# An acyl carrier protein and a nanobody: learning an interface edit by edit

The target is an acyl carrier protein from Magnetococcales, possibly one domain of a longer chain. Proteins of this family carry growing acyl chains on a cofactor arm attached to a conserved serine, here S40.

The binder is a nanobody, numbered sequentially along the chain shown. Its site on the target combines a helical stretch from S40 to E53 with the loop from F58 to N64, plus P65 and L68 just beyond. The surface is mixed: L41, L44, V47 and A48 offer grease, E45, E51 and E53 offer negative charge, and the loop offers exposed backbone.

Target sequence: MMNNHRDRIVTFLKTVLRPSASLDQLQDHDNLVQTGYIDSLAMLEIVAFLESEFAVDFSESGVNPVDLESVDAMLALLARHQAASASH

Starting binder sequence: QVQLVESGGGLVQAGGSLRLSCVVSGSVFGVFAMGWYRQAPGKQRELVAAIINGREPVYVDSVKGRFTISKDNAKKTVYLQMNSLKPEDTADYFCNLILPGPLLISVWGQGTQVTVSS

Predicted starting complex, target first:
Amino acid sequence: MMNNHRDRIVTFLKTVLRPSASLDQLQDHDNLVQTGYIDSLAMLEIVAFLESEFAVDFSESGVNPVDLESVDAMLALLARHQAASASH
Amino acid sequence: QVQLVESGGGLVQAGGSLRLSCVVSGSVFGVFAMGWYRQAPGKQRELVAAIINGREPVYVDSVKGRFTISKDNAKKTVYLQMNSLKPEDTADYFCNLILPGPLLISVWGQGTQVTVSS
């Protein structure tokens, strides 16, 4: 289940990372902002991707920018949103 | 609570023009980013144009030179001027607003359909 989410996130990241980024060397815990792999435009696109691909809603609760800084952080964010939805 | 309402979509012949409007309602219009996305049937939603605070507007290559994003802070409105429209521009167009803060708030409109006939 989370591996499927991971594959979808990594596939999308290939479209928004700076050309200098090597996805073969990218670890799921790597901080994509501090390494310079994503910038403010990529961040905007990541937010839109998560909302559309995984049906999460950031219009009220918002999203902490640190949750977008790594693949691991994004996966944890999605897991929290799935748990909240399941409790309904 | 911020709401976005798009308008200006419709059916147009190839080579024609449309102007999309996105009216922002609510108490905030100092924003981190505002933009237009589009989604054709069976495709992922894609960025078309964006205004990111402190930067020049950004456009996807396929619309550069044909589309212009702009804003009117007094009217709390974001515009997308679409010229030289092509059938491949056919999609639902969505306005997005990212509000700054310790948490980023992402708000979407419900979209406006643009259909470009050949």

In the starting model, CDR1 and CDR2 meet S40, L41 and L44, while CDR3 runs along the loop. The framework residues Y37, L47 and W108 add contacts to A48, E45 and E51. Every structure and every binding effect described here is computed by a model; none is measured in the laboratory. Each variant is compared with the parent, meaning the best design so far.

## 1. A33G/P102G/L104F/I105T

Four edits arrive together. In the parent, A33 in CDR1 packs against target L44. In CDR3, P102 only grazes N64 and P65, L104 packs on P65 and pairs through its backbone with V63, and I105 packs on S59.

The predicted change in binding is a large decrease, so the parent stays. The model cannot place the new residues with confidence, so there are no new contacts to read. One possible factor is the loss of greasy surface at I105, but the four edits cannot be separated.

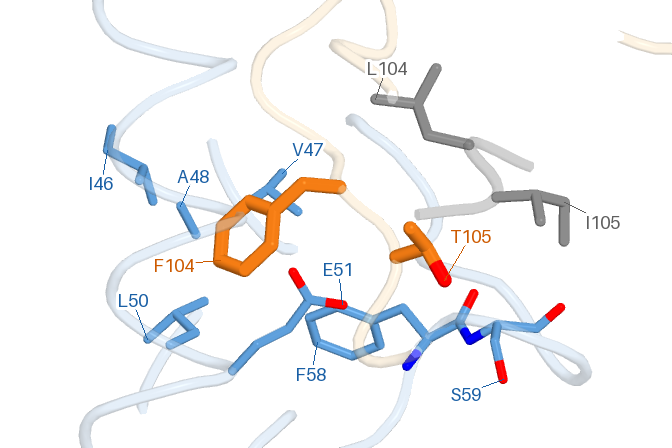
Close-up of I105T and L104F laid onto the earlier design's pose, old side chains gray, new ones orange, and target residues including E51, F58 and S59 blue. Dashes in these pictures mark polar contacts in a single prediction; the text follows the consensus of the predictions, so the two can differ.

## 2. A33V

This variant tests position 33 alone. A33 is a small residue resting on target L44, and valine keeps the greasy character while adding bulk.

Adding A33V to the binder should make binding much weaker, and the parent is kept. The valine has no reliable modelled position. Since polarity hardly changes, the likely problem is size: there may be little spare room beside L44.

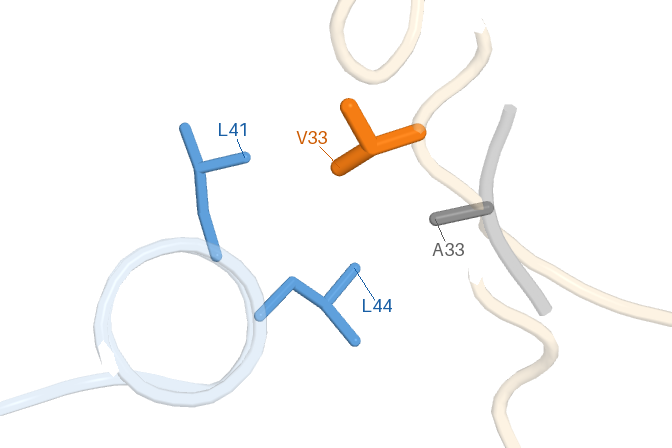
Close-up of A33V near target residues L41 and L44.

## 3. I52Q/S106H

I52 in CDR2 packs on S40, L41 and L44 of the target. S106 in CDR3 hydrogen-bonds to E51, and its backbone pairs with F58 and S59. The variant puts a polar amide at the first position and a bulkier ring at the second.

Incorporating both edits is predicted to reduce affinity sharply, and neither is carried forward. The model offers no dependable contacts for Q52 or H106. A polar side chain is a poor match for the leucines under I52, which may contribute, though the pair leaves the blame unassigned.

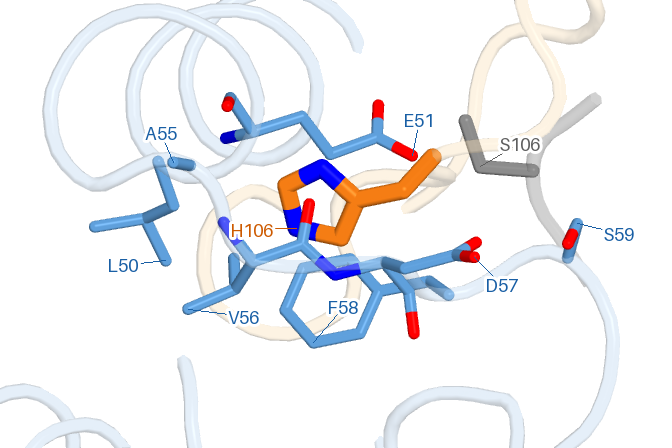
Close-up of S106H laid onto the earlier design's pose, with target residues including E51, F58 and S59.

## 4. L103Q/S106D

L103 in CDR3 packs on V63 and N64 of the target loop. S106 is again the residue bonded to E51 and paired with F58 and S59. Here glutamine replaces the leucine, and aspartate replaces the serine.

In terms of binding the target, this variant is presumably far inferior to the parent, which remains in place. Neither new residue settles into a trustworthy position. Placing a negative aspartate where serine met the negative E51 invites repulsion, a plausible but unisolated cause.

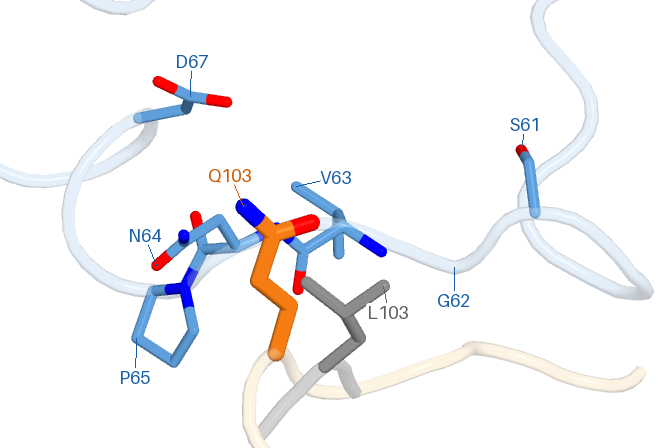
Close-up of L103Q laid onto the earlier design's pose, with target residues including G62, V63 and N64.

## 5. L104F

Only L104 changes. It packs on target P65, and its backbone hydrogen-bonds with the backbone of V63. Phenylalanine is larger and aromatic, but still greasy.

The predicted change in binding is essentially none, and the parent keeps its leucine. F104 reproduces the same contacts, with P65 and with the V63 backbone. That fits the outcome: one greasy side chain stands in for another, and the backbone pairing survives.

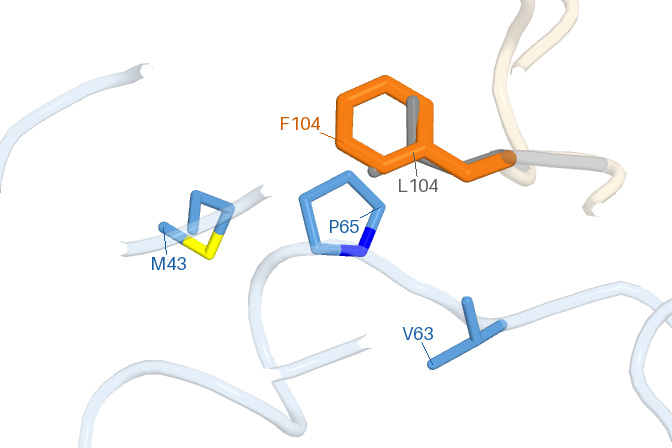
Close-up of L104F with target residues M43, V63 and P65.

## 6. V58T/I105K

V58 in CDR2 packs on target L41, and I105 in CDR3 packs on S59. Threonine is close to valine in size but more polar, whereas lysine brings length and a positive charge.

Adding these two edits should make binding much weaker, and the parent is unchanged. No confident placement emerges for either residue. Swapping a greasy isoleucine for a charged lysine is the more drastic step chemically, but this variant does not show which edit does the harm.

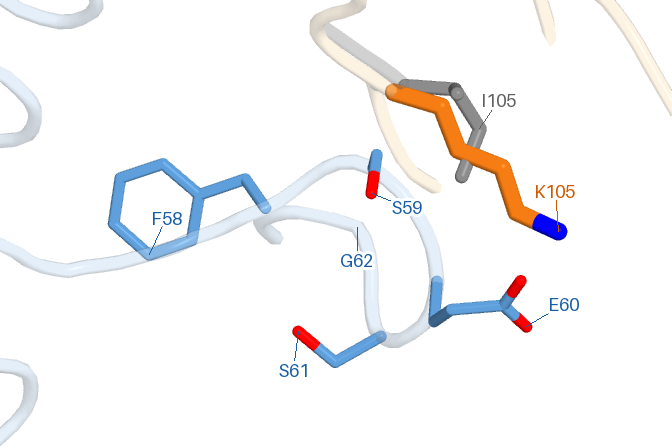
Close-up of I105K near target residues including F58, S59 and E60.

## 7. I105K/S106G

The same lysine returns, now beside a different partner. I105 contacts S59 of the target, while S106 bonds to E51 and pairs through its backbone with F58 and S59. Glycine removes the serine side chain altogether.

Incorporating the pair is predicted to cut affinity heavily, and both edits are dropped. The modelled contacts at these positions are again unreliable. Glycine cannot supply the side-chain hydroxyl that serine has, which may matter opposite E51, although the lysine could be responsible instead.

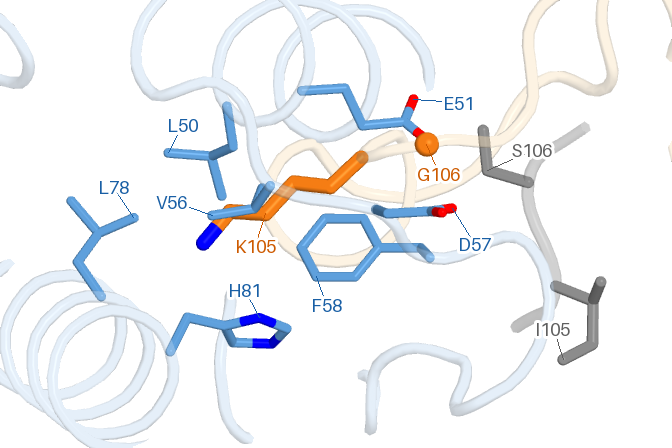
Close-up of I105K and S106G laid onto the earlier design's pose, with target residues including E51 and F58.

## 8. P100R

P100 sits in CDR3 but has no steady contact with the target. The edit replaces a rigid, uncharged residue with a long, positively charged one.

In terms of binding the target, P100R presumably makes the binder superior to the parent, so it is carried forward and R100 belongs to the new parent. Yet R100 shows no steady target contact either, so the contacts do not explain the gain. A general attraction between its positive charge and the acidic target is possible, but only a guess.

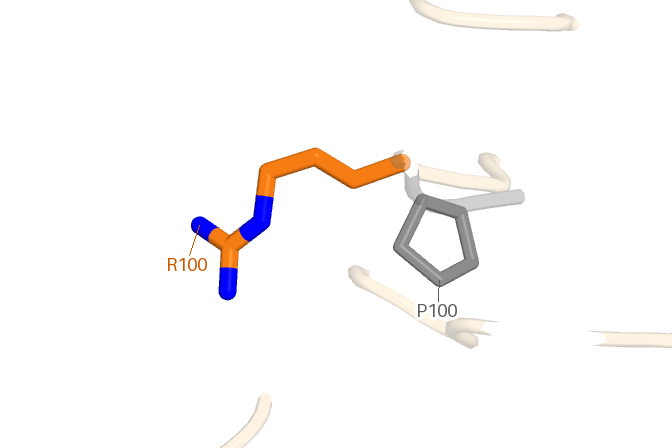
Close-up of P100R, with no target residue close enough to be drawn.

## 9. L103G

L103 is now edited alone. In the parent it packs on target V63 and N64, and glycine strips away the whole side chain.

The predicted change in binding is a large decrease, and L103 stays. G103 barely reaches V63 and N64. With no other edit involved, the result points to the leucine side chain itself: its greasy surface on the loop appears to be worth a great deal.

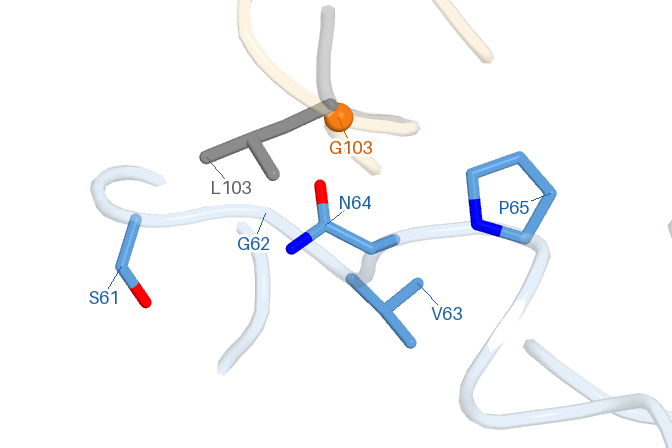
Close-up of L103G with target residues including V63, N64 and P65.

## 10. L104F

This edit has been seen before, but the parent now carries R100. L104 packs on V63 and P65 of the target and keeps its backbone bond with V63.

Adding L104F should leave binding about where it was, so leucine is retained. The modelled contacts do shift: F104 packs on M43, P65 and L68, the backbone bond to V63 persists, and neighboring L103 also touches G62. The larger ring reaches more of the target, but the prediction assigns that no clear benefit.

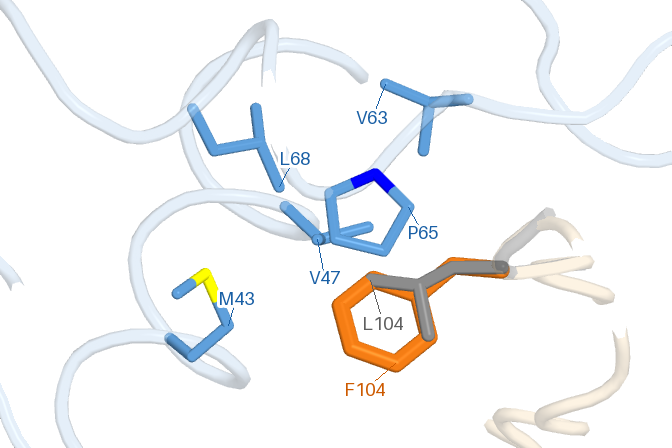
Close-up of L104F with target residues including M43, P65 and L68.

## 11. L103F/L104M

Both neighboring leucines change to other greasy residues. L103 packs on target V63 and N64, while L104 packs on V63 and P65 and holds the backbone bond with V63.

Incorporating the two edits is predicted to reduce affinity plainly, though not as severely as the loss of the side chain at 103. The parent stays. F103 touches G62, V63 and N64, and M104 packs on M43 and P65 with its backbone bond intact. The contacts look at least as broad as before, so they do not explain the loss.

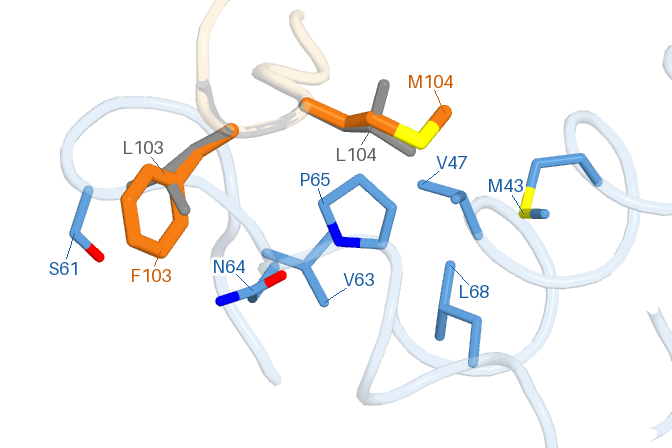
Close-up of L103F and L104M with target residues including M43, V63, N64 and P65.

## 12. F32Y/R55E/I98L/L104F

Four edits combine. F32 in CDR1 packs on target S40, and R55 in CDR2 hydrogen-bonds to the same serine. I98 in CDR3 packs on L44, and L104 packs on V63 and P65 with its backbone bonded to V63.

In terms of binding the target, this variant is presumably superior to the parent, and all four edits are carried forward. Y32 packs on S40 and M43 and also bonds to the backbone of S40. E55 keeps a bond to S40, L98 touches L44 and V47, and F104 spans M43, V63, P65 and L68. I52 loses its contact with L44. The hydroxyl that tyrosine adds is one plausible contributor, but the gain belongs to the set.

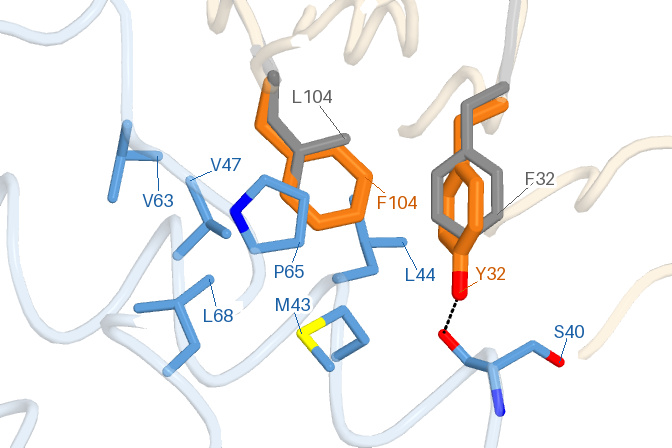
Close-up of F32Y and L104F with target residues including S40, M43, P65 and L68.

## 13. F29S

F29 lies in CDR1 and makes no steady contact with the target. Serine is smaller and polar.

The predicted change in binding is close to none, and the parent keeps F29. S29 makes no steady contact either. A residue away from the interface has little direct influence on it, which agrees with the flat result.

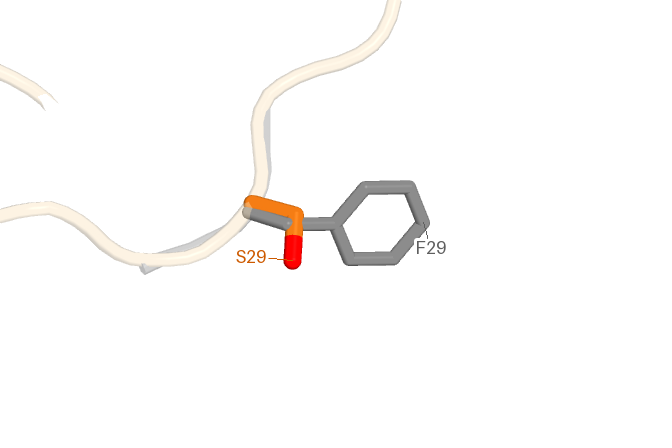
Close-up of F29S, with no target residue close enough to be drawn.

## 14. E55D/L103Y

E55 hydrogen-bonds to target S40, and L103 packs on G62, V63 and N64. Aspartate keeps the negative charge on a shorter side chain, while tyrosine replaces the leucine with a larger, more polar ring.

Adding both edits should make binding weaker, so neither is kept. D55 has no steady target contact, and Y103 holds V63 and N64 but not G62. The shorter acid probably fails to reach S40, though the tyrosine may share the blame.

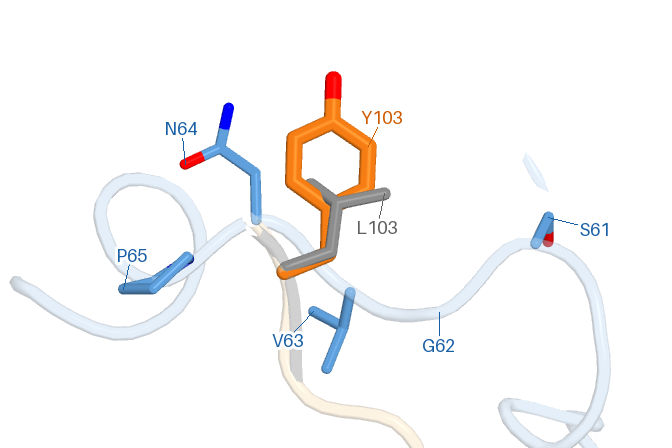
Close-up of L103Y with target residues including G62, V63 and N64.

## 15. L98R

L98 packs on target L44 and V47. Arginine introduces a positive charge in a region that also contains the acidic E51.

Incorporating L98R is predicted to reduce affinity sharply, and leucine remains. R98 does form a salt bridge with E51 and still packs on V47, but it gives up L44. Elsewhere, Q44 touches S52 and I52 regains L44, while Y32 loses all its contacts with S40 and M43. The new charge pairing apparently does not repay the greasy contact and the disruption around CDR1.

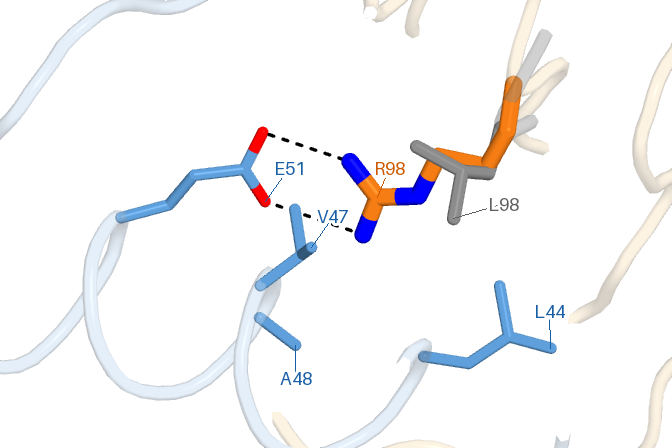
Close-up of L98R with target residues L44, V47, A48 and E51.

## 16. Y32H/I52V/L98P/L103Q

Y32 packs on S40 and M43 and bonds to the backbone of S40. I52 packs on S40 and L41, L98 on L44 and V47, and L103 on G62, V63 and N64. All four change at once.

In terms of binding the target, the variant is presumably far inferior to the parent, which stands. None of the new residues has a dependable position. The polar glutamine is a poor substitute for leucine on the loop, but with four edits its share is unknown.

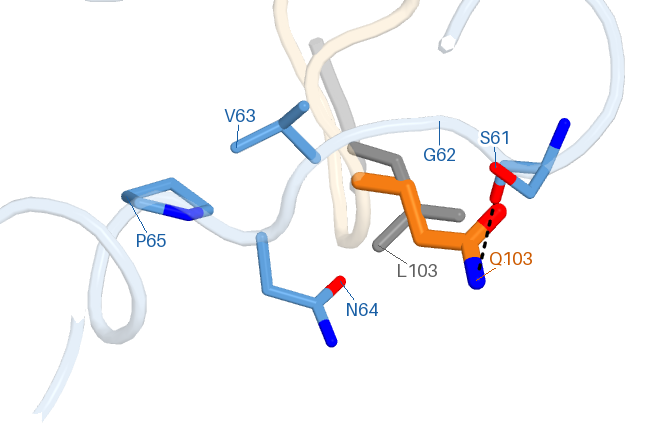
Close-up of L103Q with target residues including G62, V63 and N64.

## 17. A33G/V58N

A33 packs on target L44, and V58 packs on L41. Glycine makes position 33 smaller still, while asparagine makes position 58 polar.

The predicted change in binding is an increase, and both edits join the design. G33 barely meets L44, but Y37 and I52 now pack on it, and N58 still packs on L41. Less bulk at position 33 may let these neighbors approach L44, though the two edits are not tested apart.

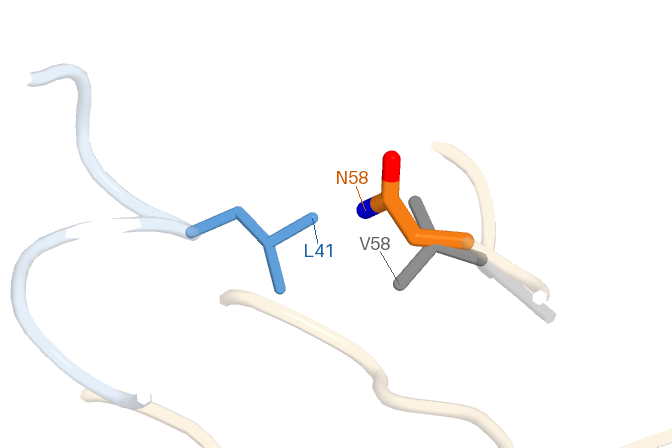
Close-up of V58N with target residue L41.

## The final design

The last variant is the best of the run, and its predicted binding is far stronger than that of the starting design. It carries F32Y, A33G, R55E, V58N, I98L, P100R and L104F.

Final binder sequence: QVQLVESGGGLVQAGGSLRLSCVVSGSVFGVYGMGWYRQAPGKQRELVAAIINGEEPNYVDSVKGRFTISKDNAKKTVYLQMNSLKPEDTADYFCNLLLRGPLFISVWGQGTQVTVSS

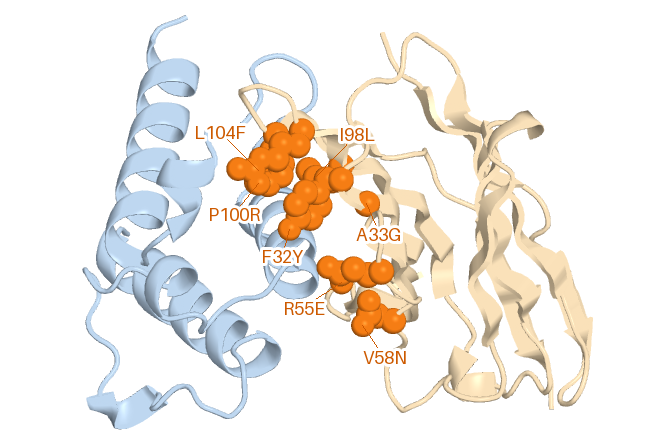
The whole final complex, target pale blue and binder pale orange, with side chains that differ from the start shown as orange spheres.

## What this target wants from a binder

The predictions favor a greasy CDR3 anchored on the target loop. Position 103 is the clearest case: leucine packs on G62, V63 and N64, and removing its side chain alone is heavily penalized. Glutamine, phenylalanine and tyrosine also appear only in losing variants, though always with other edits. Position 104 is more tolerant. Leucine and phenylalanine perform alike when swapped alone, and both keep the backbone bond to V63.

Against L44 and V47, position 98 suits leucine, and a charge there is costly even when it finds E51. Position 33 should stay small, since valine alone fails badly; glycine is accepted in the final design. I52 reaches S40, L41 and L44, and its replacements fail only in company, so keeping it is the cautious choice.

Around S40, the predictions favor tyrosine at 32 and a side chain at 55 long enough to hydrogen-bond, as arginine and glutamate both do. Aspartate loses that contact, although its variant also changes L103. At 58, asparagine keeps the contact with L41 within a winning pair.

S106 is worth preserving for its bond to E51 and its backbone pairing with the loop. Histidine, aspartate and glycine all appear in heavily losing variants, each with a partner edit. I105 deserves similar caution, as threonine and lysine fare no better in combination. Arginine at 100 helps on its own for reasons the contacts first leave open; in the final model it packs on P65.

What to avoid, then, is bulk at 33, charge at 98, and a missing side chain at 103. The less certain warnings concern polar replacements at 52, 103 and 105, and any loss of the serine at 106.